Interviewer: The target is a surface protein, possibly a single domain of one, from the bacterium Bifidobacterium scardovii.
Target sequence: MTSVTVTAPNGGAAPTNVQVGKTIGLGAQATWSDEHTSMAEADAWTSKDKGVATVDAKGVVTGVAAGTARINATINGITSPDLSITVSAPAGA
Starting nanobody, the first reference, numbered straight along the chain: QVQLQESGGGLVQAGSSLRLACAATGSISSFYNMGWYRQAPGKQRGMVAIILYDGDAYYADSVKGRFTISRDNAKNTVYLQMNSLKPEDTATYYCHAVPEGDYYYDDNNEDYWGQGTQVTVSS

Folding the sequences together gives this model.
């Protein structure tokens, strides 16, 4: 395994927006030395901006406050690039 | 069909405490996250507190240290303990919940709002 990428849960383009109080799901995709890819369960999900958005062990992101959060996944000690997620104010705000 | 019902609002003097409760009714087994929002006349609805299924809680800066959110998952109920109330806390308080579901879907549009409970804090 040579790299990890944050994706949608099914391997497509990751969602990048969530409203405060709502959730979106993320997936982790492993790339291997022969360049094939596979979905994998991440060993860890990290938010660098927990005051803006959180992420649980299953890759479920919760919007906490308006702003931008950087989120990544780790598989077998290999960490993905950060995904930037924009958190917007609640509907009707 | 799921409905959220708030209770515990009222008229109190500044410095008082209130405890809000929100109970879910209908055919739903669990929520992923629950929360409290408030809207004063002429203002936009704002987040007050959010609690996740594992008990982690997040607060608006204006209520940190004064308000505490908690949940009882067996009853599908969320609470807001409001201490040291100020006139600025006067608003309609709304309960919000997101059901537990399949998070491989990026569609999380199913959420529920209560009808609101009035909290009025006089000086």
């Amino acid at each position: 395994m040579t790299s990890v990428t944050v994706t949608a849960p099914n391997g497509g383009a990751a969602p990048t927006n969530v409203q405060v109080g709502k959730t979106i799901g993320l997936g982790a995709q492993a790339t291997w030395s022969d360049e094939h890819t596979s979905m994998a369960e991440a060993d860890a999900w990290t938010s660098k901006d927990k005051g803006v958005a959180t992420v649980d062990a299953k890759g479920v992101v919760t919007g906490v406050a308006a702003g931008t959060a950087r989120i990544n996944a780790t598989i077998n000690g290999i960490t993905s690039p950060d995904l930037s997620i924009t958190v917007s104010a609640p509907a009707g705000a | 069909q799921v409905q959220l019902q708030e209770s515990g609002g009222g008229l109190v003097q500044a410095g008082s405490s209130l405890r809000l409760a929100c109970a879910a009714t209908g055919s739903i087994s669990s929520f992923y996250n629950m929360g409290w929002y408030r809207q004063a006349p002429g203002k936009q609805r704002g987040m007050v507190a959010i609690i996740l299924y594992d008990g982690d809680a997040y607060y608006a800066d204006s209520v940190k240290g004064r308000f505490t959110i908690s949940r009882d998952n067996a009853k599908n109920t969320v609470y807001l303990q409001m201490n040291s109330l100020k006139p600025e806390d006067t608003a309609t308080y709304y309960c919000h919940a997101v059901p537990e579901g399949d998070y491989y879907y990026d569609d999380n549009n199913e959420d529920y709002w209560g009808q609101g409970t009035q909290v009025t804090v006089s000086s």
Every structure and effect discussed here is a likely but unverified prediction from a structural model, not a measurement. The first step is Y32F/I50F, in CDR1 and CDR2 of the binder. What happens?

Designer: The predicted effect is strongly negative, so the reference stays as it is. In the reference, the binder's Y32 packs against T23 and V60 of the target and hydrogen-bonds to the target's D56, while I50 only grazes V20, G21, G63 and V64. The model can't place the double variant reliably. Phenylalanine has no hydroxyl to keep the bond to D56, which may contribute, but the two substitutions aren't separated.

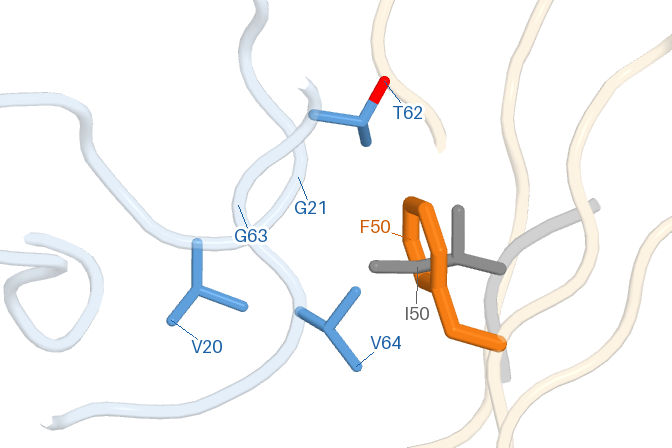
I50F in the binder, with the old side chain in gray, the new one in orange and the target's V20, G21, T62, G63 and V64 in blue. These views use one predicted model apiece and draw its polar contacts as dashes; the text goes by what most predictions agree on, which may be fewer bonds.

Interviewer: The next step is Y32L alone, at the same CDR1 position. How does it fare?

Designer: Its predicted effect is negative, and the reference is kept. Here the change is isolated: leucine is hydrophobic, but it has neither an aromatic ring nor a hydroxyl. The likely cost is the hydrogen bond to the target's D56, along with some of the packing on T23 and V60. No dependable pose comes back for the variant, so its own contacts are unknown.

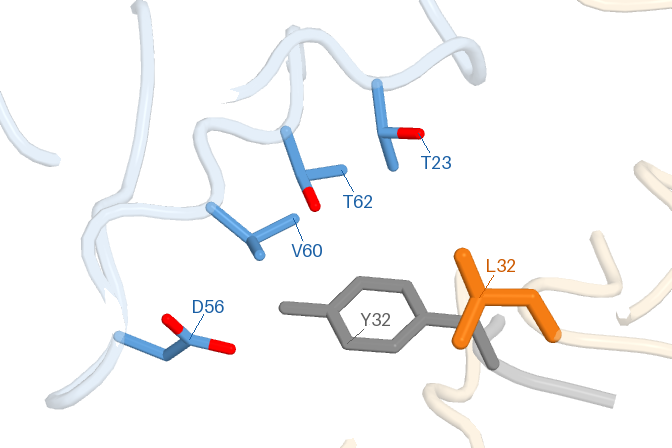
Y32L in the binder, near the target's T23, D56, V60 and T62.

Interviewer: Now Y53R/D111S, one substitution in CDR2 and one in CDR3.

Designer: Negative, by prediction; the reference doesn't move. Before the change, the binder's Y53 hydrogen-bonds to the target's D56, and D111 both packs against the target's K22 and forms a salt bridge with it. Serine has no charge, so it can't hold that salt bridge, a plausible part of the loss. How much R53 adds or subtracts can't be told, since the variant's placement is uncertain.

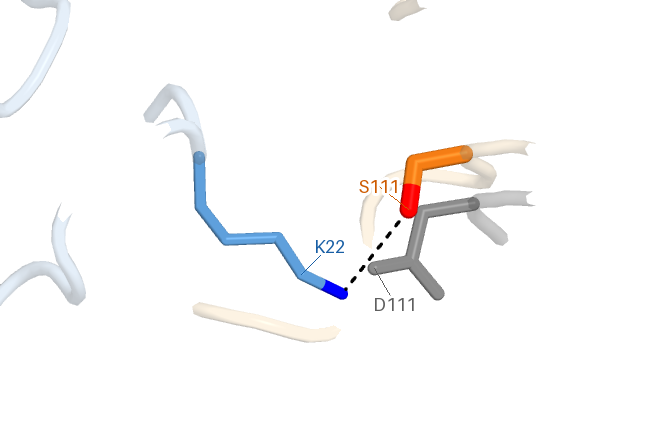
D111S in the binder, beside the target's K22.

Interviewer: N33Y/Y53H puts a larger side chain in CDR1 and swaps the CDR2 tyrosine for histidine. What is the outcome?

Designer: A strongly negative predicted effect, and the reference stands. The binder's N33 lies close to the target's G21, T23 and T62 but makes little contact with them, while Y53 holds its hydrogen bond to D56. Tyrosine is much bulkier than asparagine, so crowding at position 33 is one possible reason. The model offers no trustworthy pose to confirm it, and the histidine may share the blame.

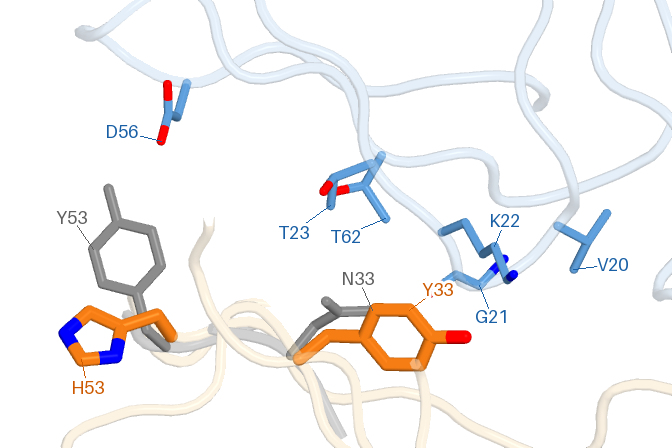
N33Y and Y53H in the binder, laid onto the earlier design's pose, with the target's V20, G21, K22, T23, D56 and T62.

Interviewer: Next comes D111E, on its own in CDR3. The negative charge is kept. Does that matter?

Designer: The predicted effect is negative even so, and the reference is unchanged. D111 packs on the target's K22 and pairs with its positive charge. Glutamate carries the same charge on a longer side chain, so the inference is that length matters here as well as charge. Where E111 would settle is not resolved.

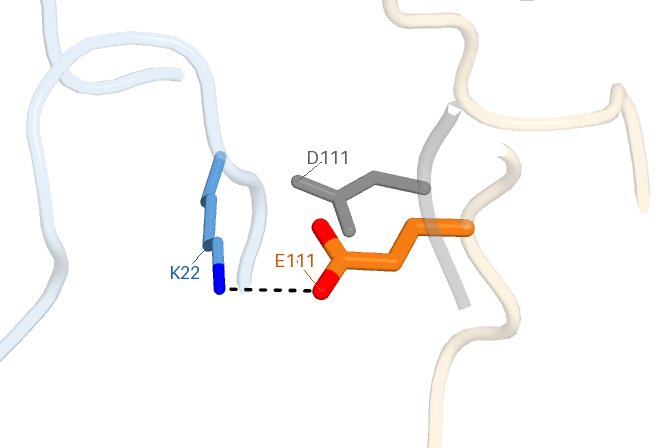
D111E in the binder, beside the target's K22.

Interviewer: Y104F, also in CDR3, removes only a hydroxyl.

Designer: This one is predicted to be negative, and the reference carries on. The binder's Y104 packs against the target's P9, and phenylalanine keeps the aromatic ring that could do the same. The modelled contacts therefore don't explain the loss, and the variant has no well-defined pose that might help.

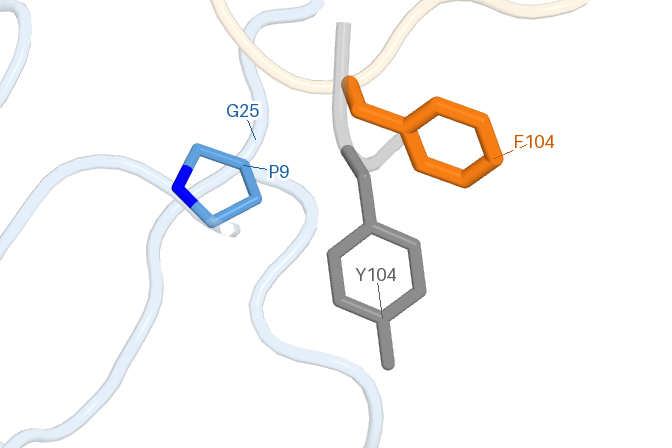
Y104F in the binder, near the target's P9 and G25.

Interviewer: What about L52F, a single substitution in CDR2?

Designer: The model predicts a strongly negative effect, leaving the reference in place. L52 packs on the target's T62. Phenylalanine is also hydrophobic, but larger and flat, so a poor fit in the space leucine fills is the likeliest reading. That remains an inference, because the new side chain's position is not predicted with confidence.

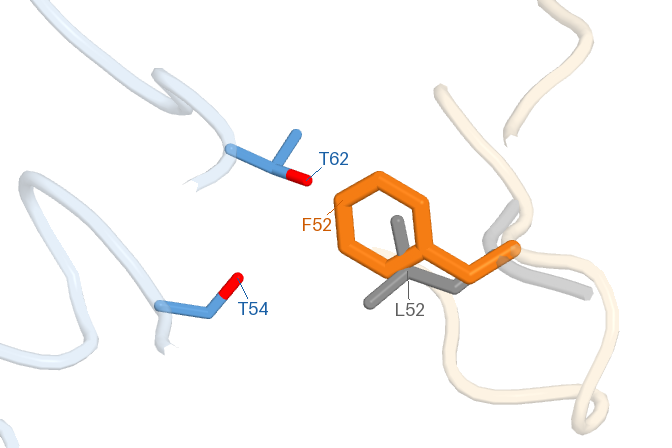
L52F in the binder, laid onto the earlier design's pose, with the target's T54 and T62.

Interviewer: Y58I/Y103I replaces two tyrosines, one in CDR2 and one in CDR3, with isoleucine. And the result?

Designer: Negative again in the predictions, with no change of reference. Y58 packs on the target's T54 and V64, and Y103 on its V60. Isoleucine is hydrophobic but lacks an aromatic ring, so both sites probably lose contact surface. The step can't say which site matters more, and the pose of the pair is unclear.

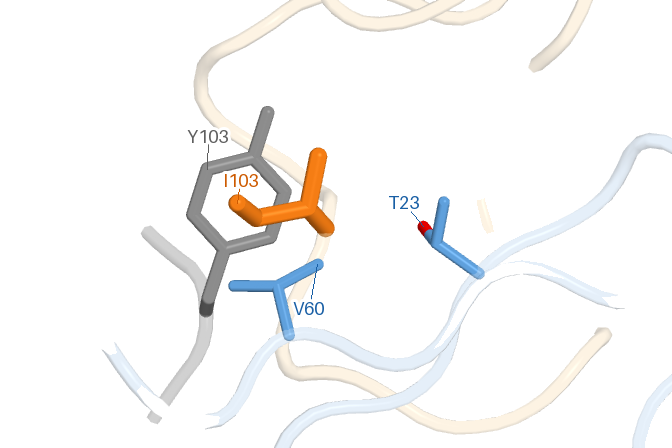
Y103I in the binder, laid onto the earlier design's pose, with the target's T23 and V60.

Interviewer: Y53P/Y58F changes two CDR2 positions together.

Designer: The predicted effect is positive, and this design becomes the reference. F58 keeps the packing on the target's T54 and V64 that Y58 had. P53 loses the hydrogen bond to D56 and makes no lasting contact with the target. That bond therefore looks dispensable in this combination, perhaps because Y32 also bonds to D56. Which of the two substitutions brings the gain is not known.

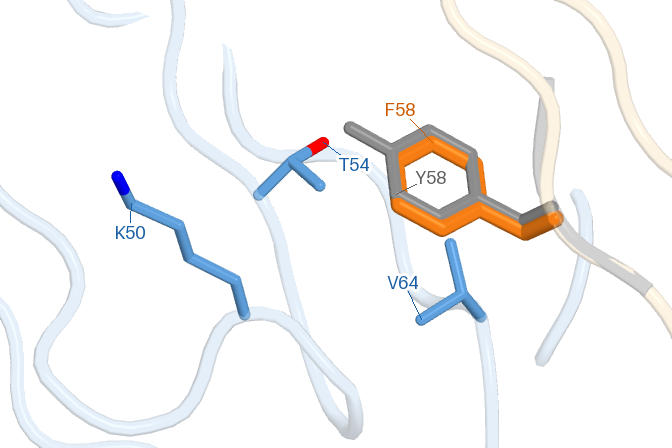
Y58F in the binder, near the target's K50, T54 and V64.

Interviewer: On that new reference, L52D/F58Q brings polar side chains to two CDR2 positions.

Designer: Predicted effect: strongly negative. The reference remains the design with P53 and F58. L52 packs on the target's T62, and F58 on its T54 and V64. Aspartate and glutamine are poor replacements for hydrophobic packing, which probably weakens this patch. The variant can't be positioned with any certainty, nor can the damage be divided between the two.

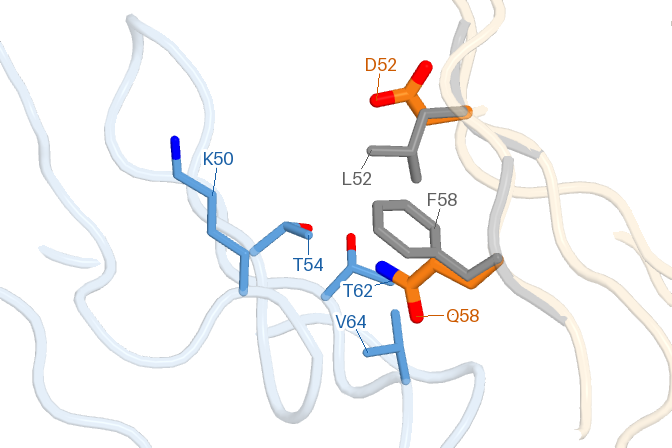
F58Q and L52D in the binder, laid onto the earlier design's pose, with the target's K50, T54, T62 and V64.

Interviewer: Y32I/L52Q pairs a CDR1 substitution with one in CDR2. Where does it land?

Designer: On a strongly negative predicted effect, so it is not carried forward. Isoleucine can't replace the hydrogen bond from Y32 to the target's D56, and glutamine is a polar stand-in for the leucine that packs on T62. Either could hurt, and the model, unsure of the pose, doesn't separate them.

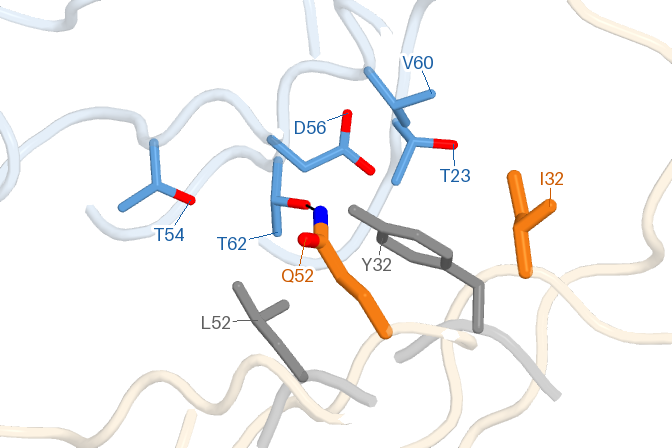
Y32I and L52Q in the binder, near the target's T23, T54, D56, V60 and T62.

Interviewer: N33V is a single CDR1 substitution, polar to hydrophobic.

Designer: Its predicted effect is positive, and V33 joins the reference. In the reference before this step, N33 hydrogen-bonds to the backbone of the target's G21. V33 gives that up and packs on T62 instead, while the binder's I50 now packs on G21. A backbone-to-backbone hydrogen bond between the binder's Y103 and the target's G25 also disappears. The likely reading is that added hydrophobic packing outweighs the lost bonds.

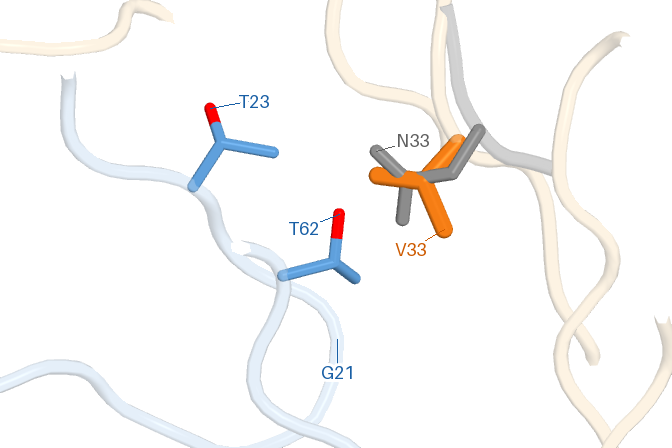
N33V in the binder, near the target's G21, T23 and T62.

Interviewer: Y32H/F58M is next, in CDR1 and CDR2.

Designer: A strongly negative effect is predicted, and the reference holds. Y32 still packs on the target's T23 and V60 and bonds to D56; F58 still packs on T54 and V64. Histidine is smaller and more polar than tyrosine, and methionine has no aromatic ring, so both sites may lose packing. Their shares are unknown, as is the variant's exact pose.

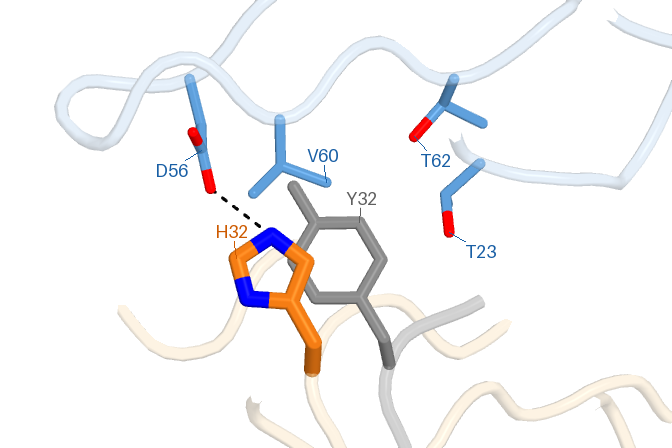
Y32H in the binder, near the target's T23, D56, V60 and T62.

Interviewer: L52F/D111N returns to two familiar positions, in CDR2 and CDR3.

Designer: The effect is again predicted to be strongly negative, and the reference is retained. L52 now packs on both T54 and T62 of the target, and D111 holds its salt bridge with K22. Asparagine is uncharged and can't keep that salt bridge, while L52F is already predicted to be harmful alone. The pose is too uncertain to say more.

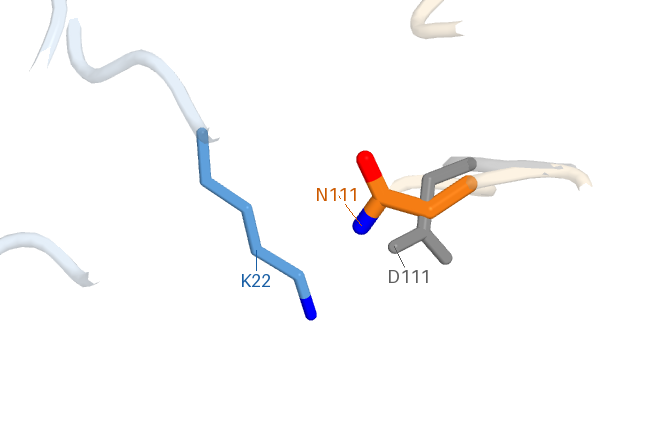
D111N in the binder, laid onto the earlier design's pose, with the target's K22.

Interviewer: Y32L/Y103W combines a CDR1 substitution with a larger aromatic in CDR3.

Designer: Strongly negative, according to the predictions, so the reference is the same as before. Y103 hydrogen-bonds to the target's T23 and packs on G25 and V60. Y32L is predicted to be harmful alone, so this step says little about tryptophan itself, and no firm pose fills the gap.

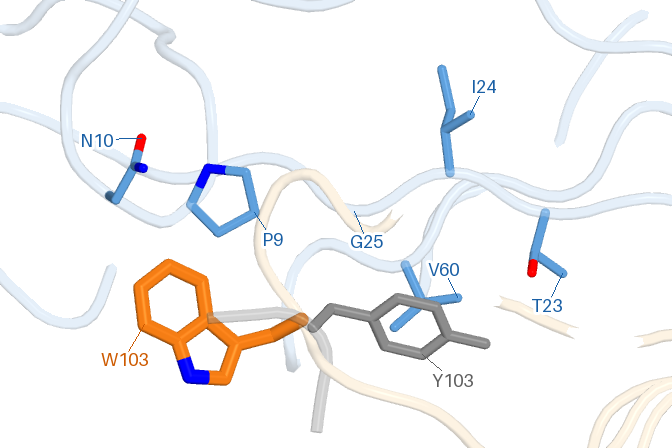
Y103W in the binder, laid onto the earlier design's pose, with the target's P9, N10, T23, I24, G25 and V60.

Interviewer: G101Y/Y104S adds a large side chain at one CDR3 position and trims another.

Designer: The predicted effect is positive, and the reference moves to this design. G101 has no stable contact with the target, whereas Y101 packs on I24, G25 and V60. Y104 only skims P9 and N10 beforehand, and S104 makes no lasting contact. Elsewhere in the binder, V33 gains packing on G21, V98 on K22 and Y103 on P9, while Y32 loses its packing on V60. The new aromatic surface probably helps, though the pair isn't split.

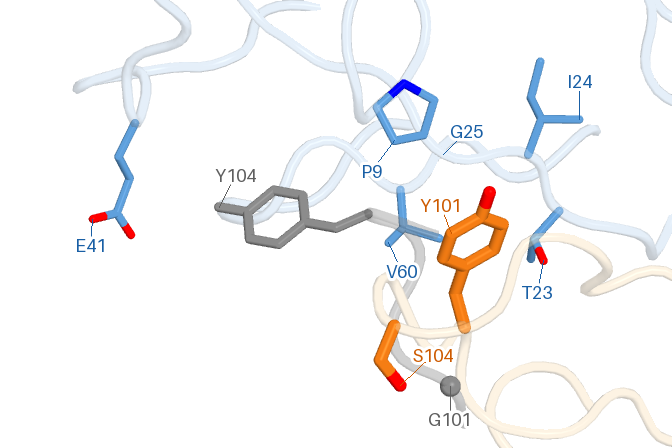
G101Y and Y104S in the binder, near the target's P9, T23, I24, G25, E41 and V60.

Interviewer: Which design is best overall?

Designer: This last reference, which carries Y53P, Y58F, N33V, G101Y and Y104S. Its predicted gain over the starting nanobody is large, though the model is only moderately confident in the interface.
Best design: QVQLQESGGGLVQAGSSLRLACAATGSISSFYVMGWYRQAPGKQRGMVAIILPDGDAFYADSVKGRFTISRDNAKNTVYLQMNSLKPEDTATYYCHAVPEYDYSYDDNNEDYWGQGTQVTVSS

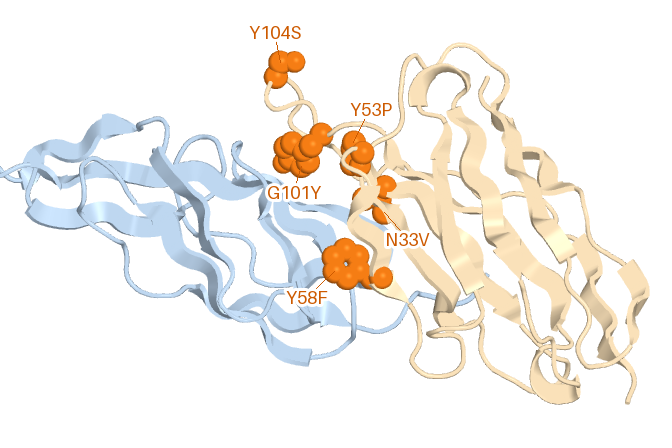
The whole final complex, with the target in pale blue, the binder in pale orange and the side chains that differ from the start as orange spheres.

Interviewer: So what does this target want from a binder?

Designer: The predictions favor a mostly hydrophobic and aromatic surface, anchored by a few polar contacts. At position 32, keep tyrosine: it packs on the target's T23 and bonds to D56. Leucine is predicted to be worse alone, and phenylalanine, isoleucine and histidine fare badly in combinations. At 111, keep aspartate for the target's K22. Glutamate is worse alone despite its charge, and the uncharged serine and asparagine appear only in losing pairs.

In CDR2, leucine at 52 suits T62; phenylalanine there is strongly disfavored alone, and aspartate and glutamine fail alongside other changes. At 58, an aromatic side chain fits T54 and V64, with phenylalanine part of a favorable pair and isoleucine, glutamine and methionine only in unfavorable ones. Position 53 tolerates proline in that same favorable pair, so its bond to D56 seems unnecessary.

At 33, a compact hydrophobic valine is favored against G21 and T62, while tyrosine does poorly in a pair. In CDR3, tyrosine at 101 reaches I24, G25 and V60. Tyrosine at 103 packs on P9, G25 and V60 and bonds to the backbone of L26, K58 and G59; its replacements are tested only in combinations. Position 104 is less clear: phenylalanine is worse alone, yet serine is accepted beside Y101.

What to avoid, then, is losing the polar groups that meet D56 and K22, putting polar side chains at 52 or 58, and assuming that a similar side chain will do the same job.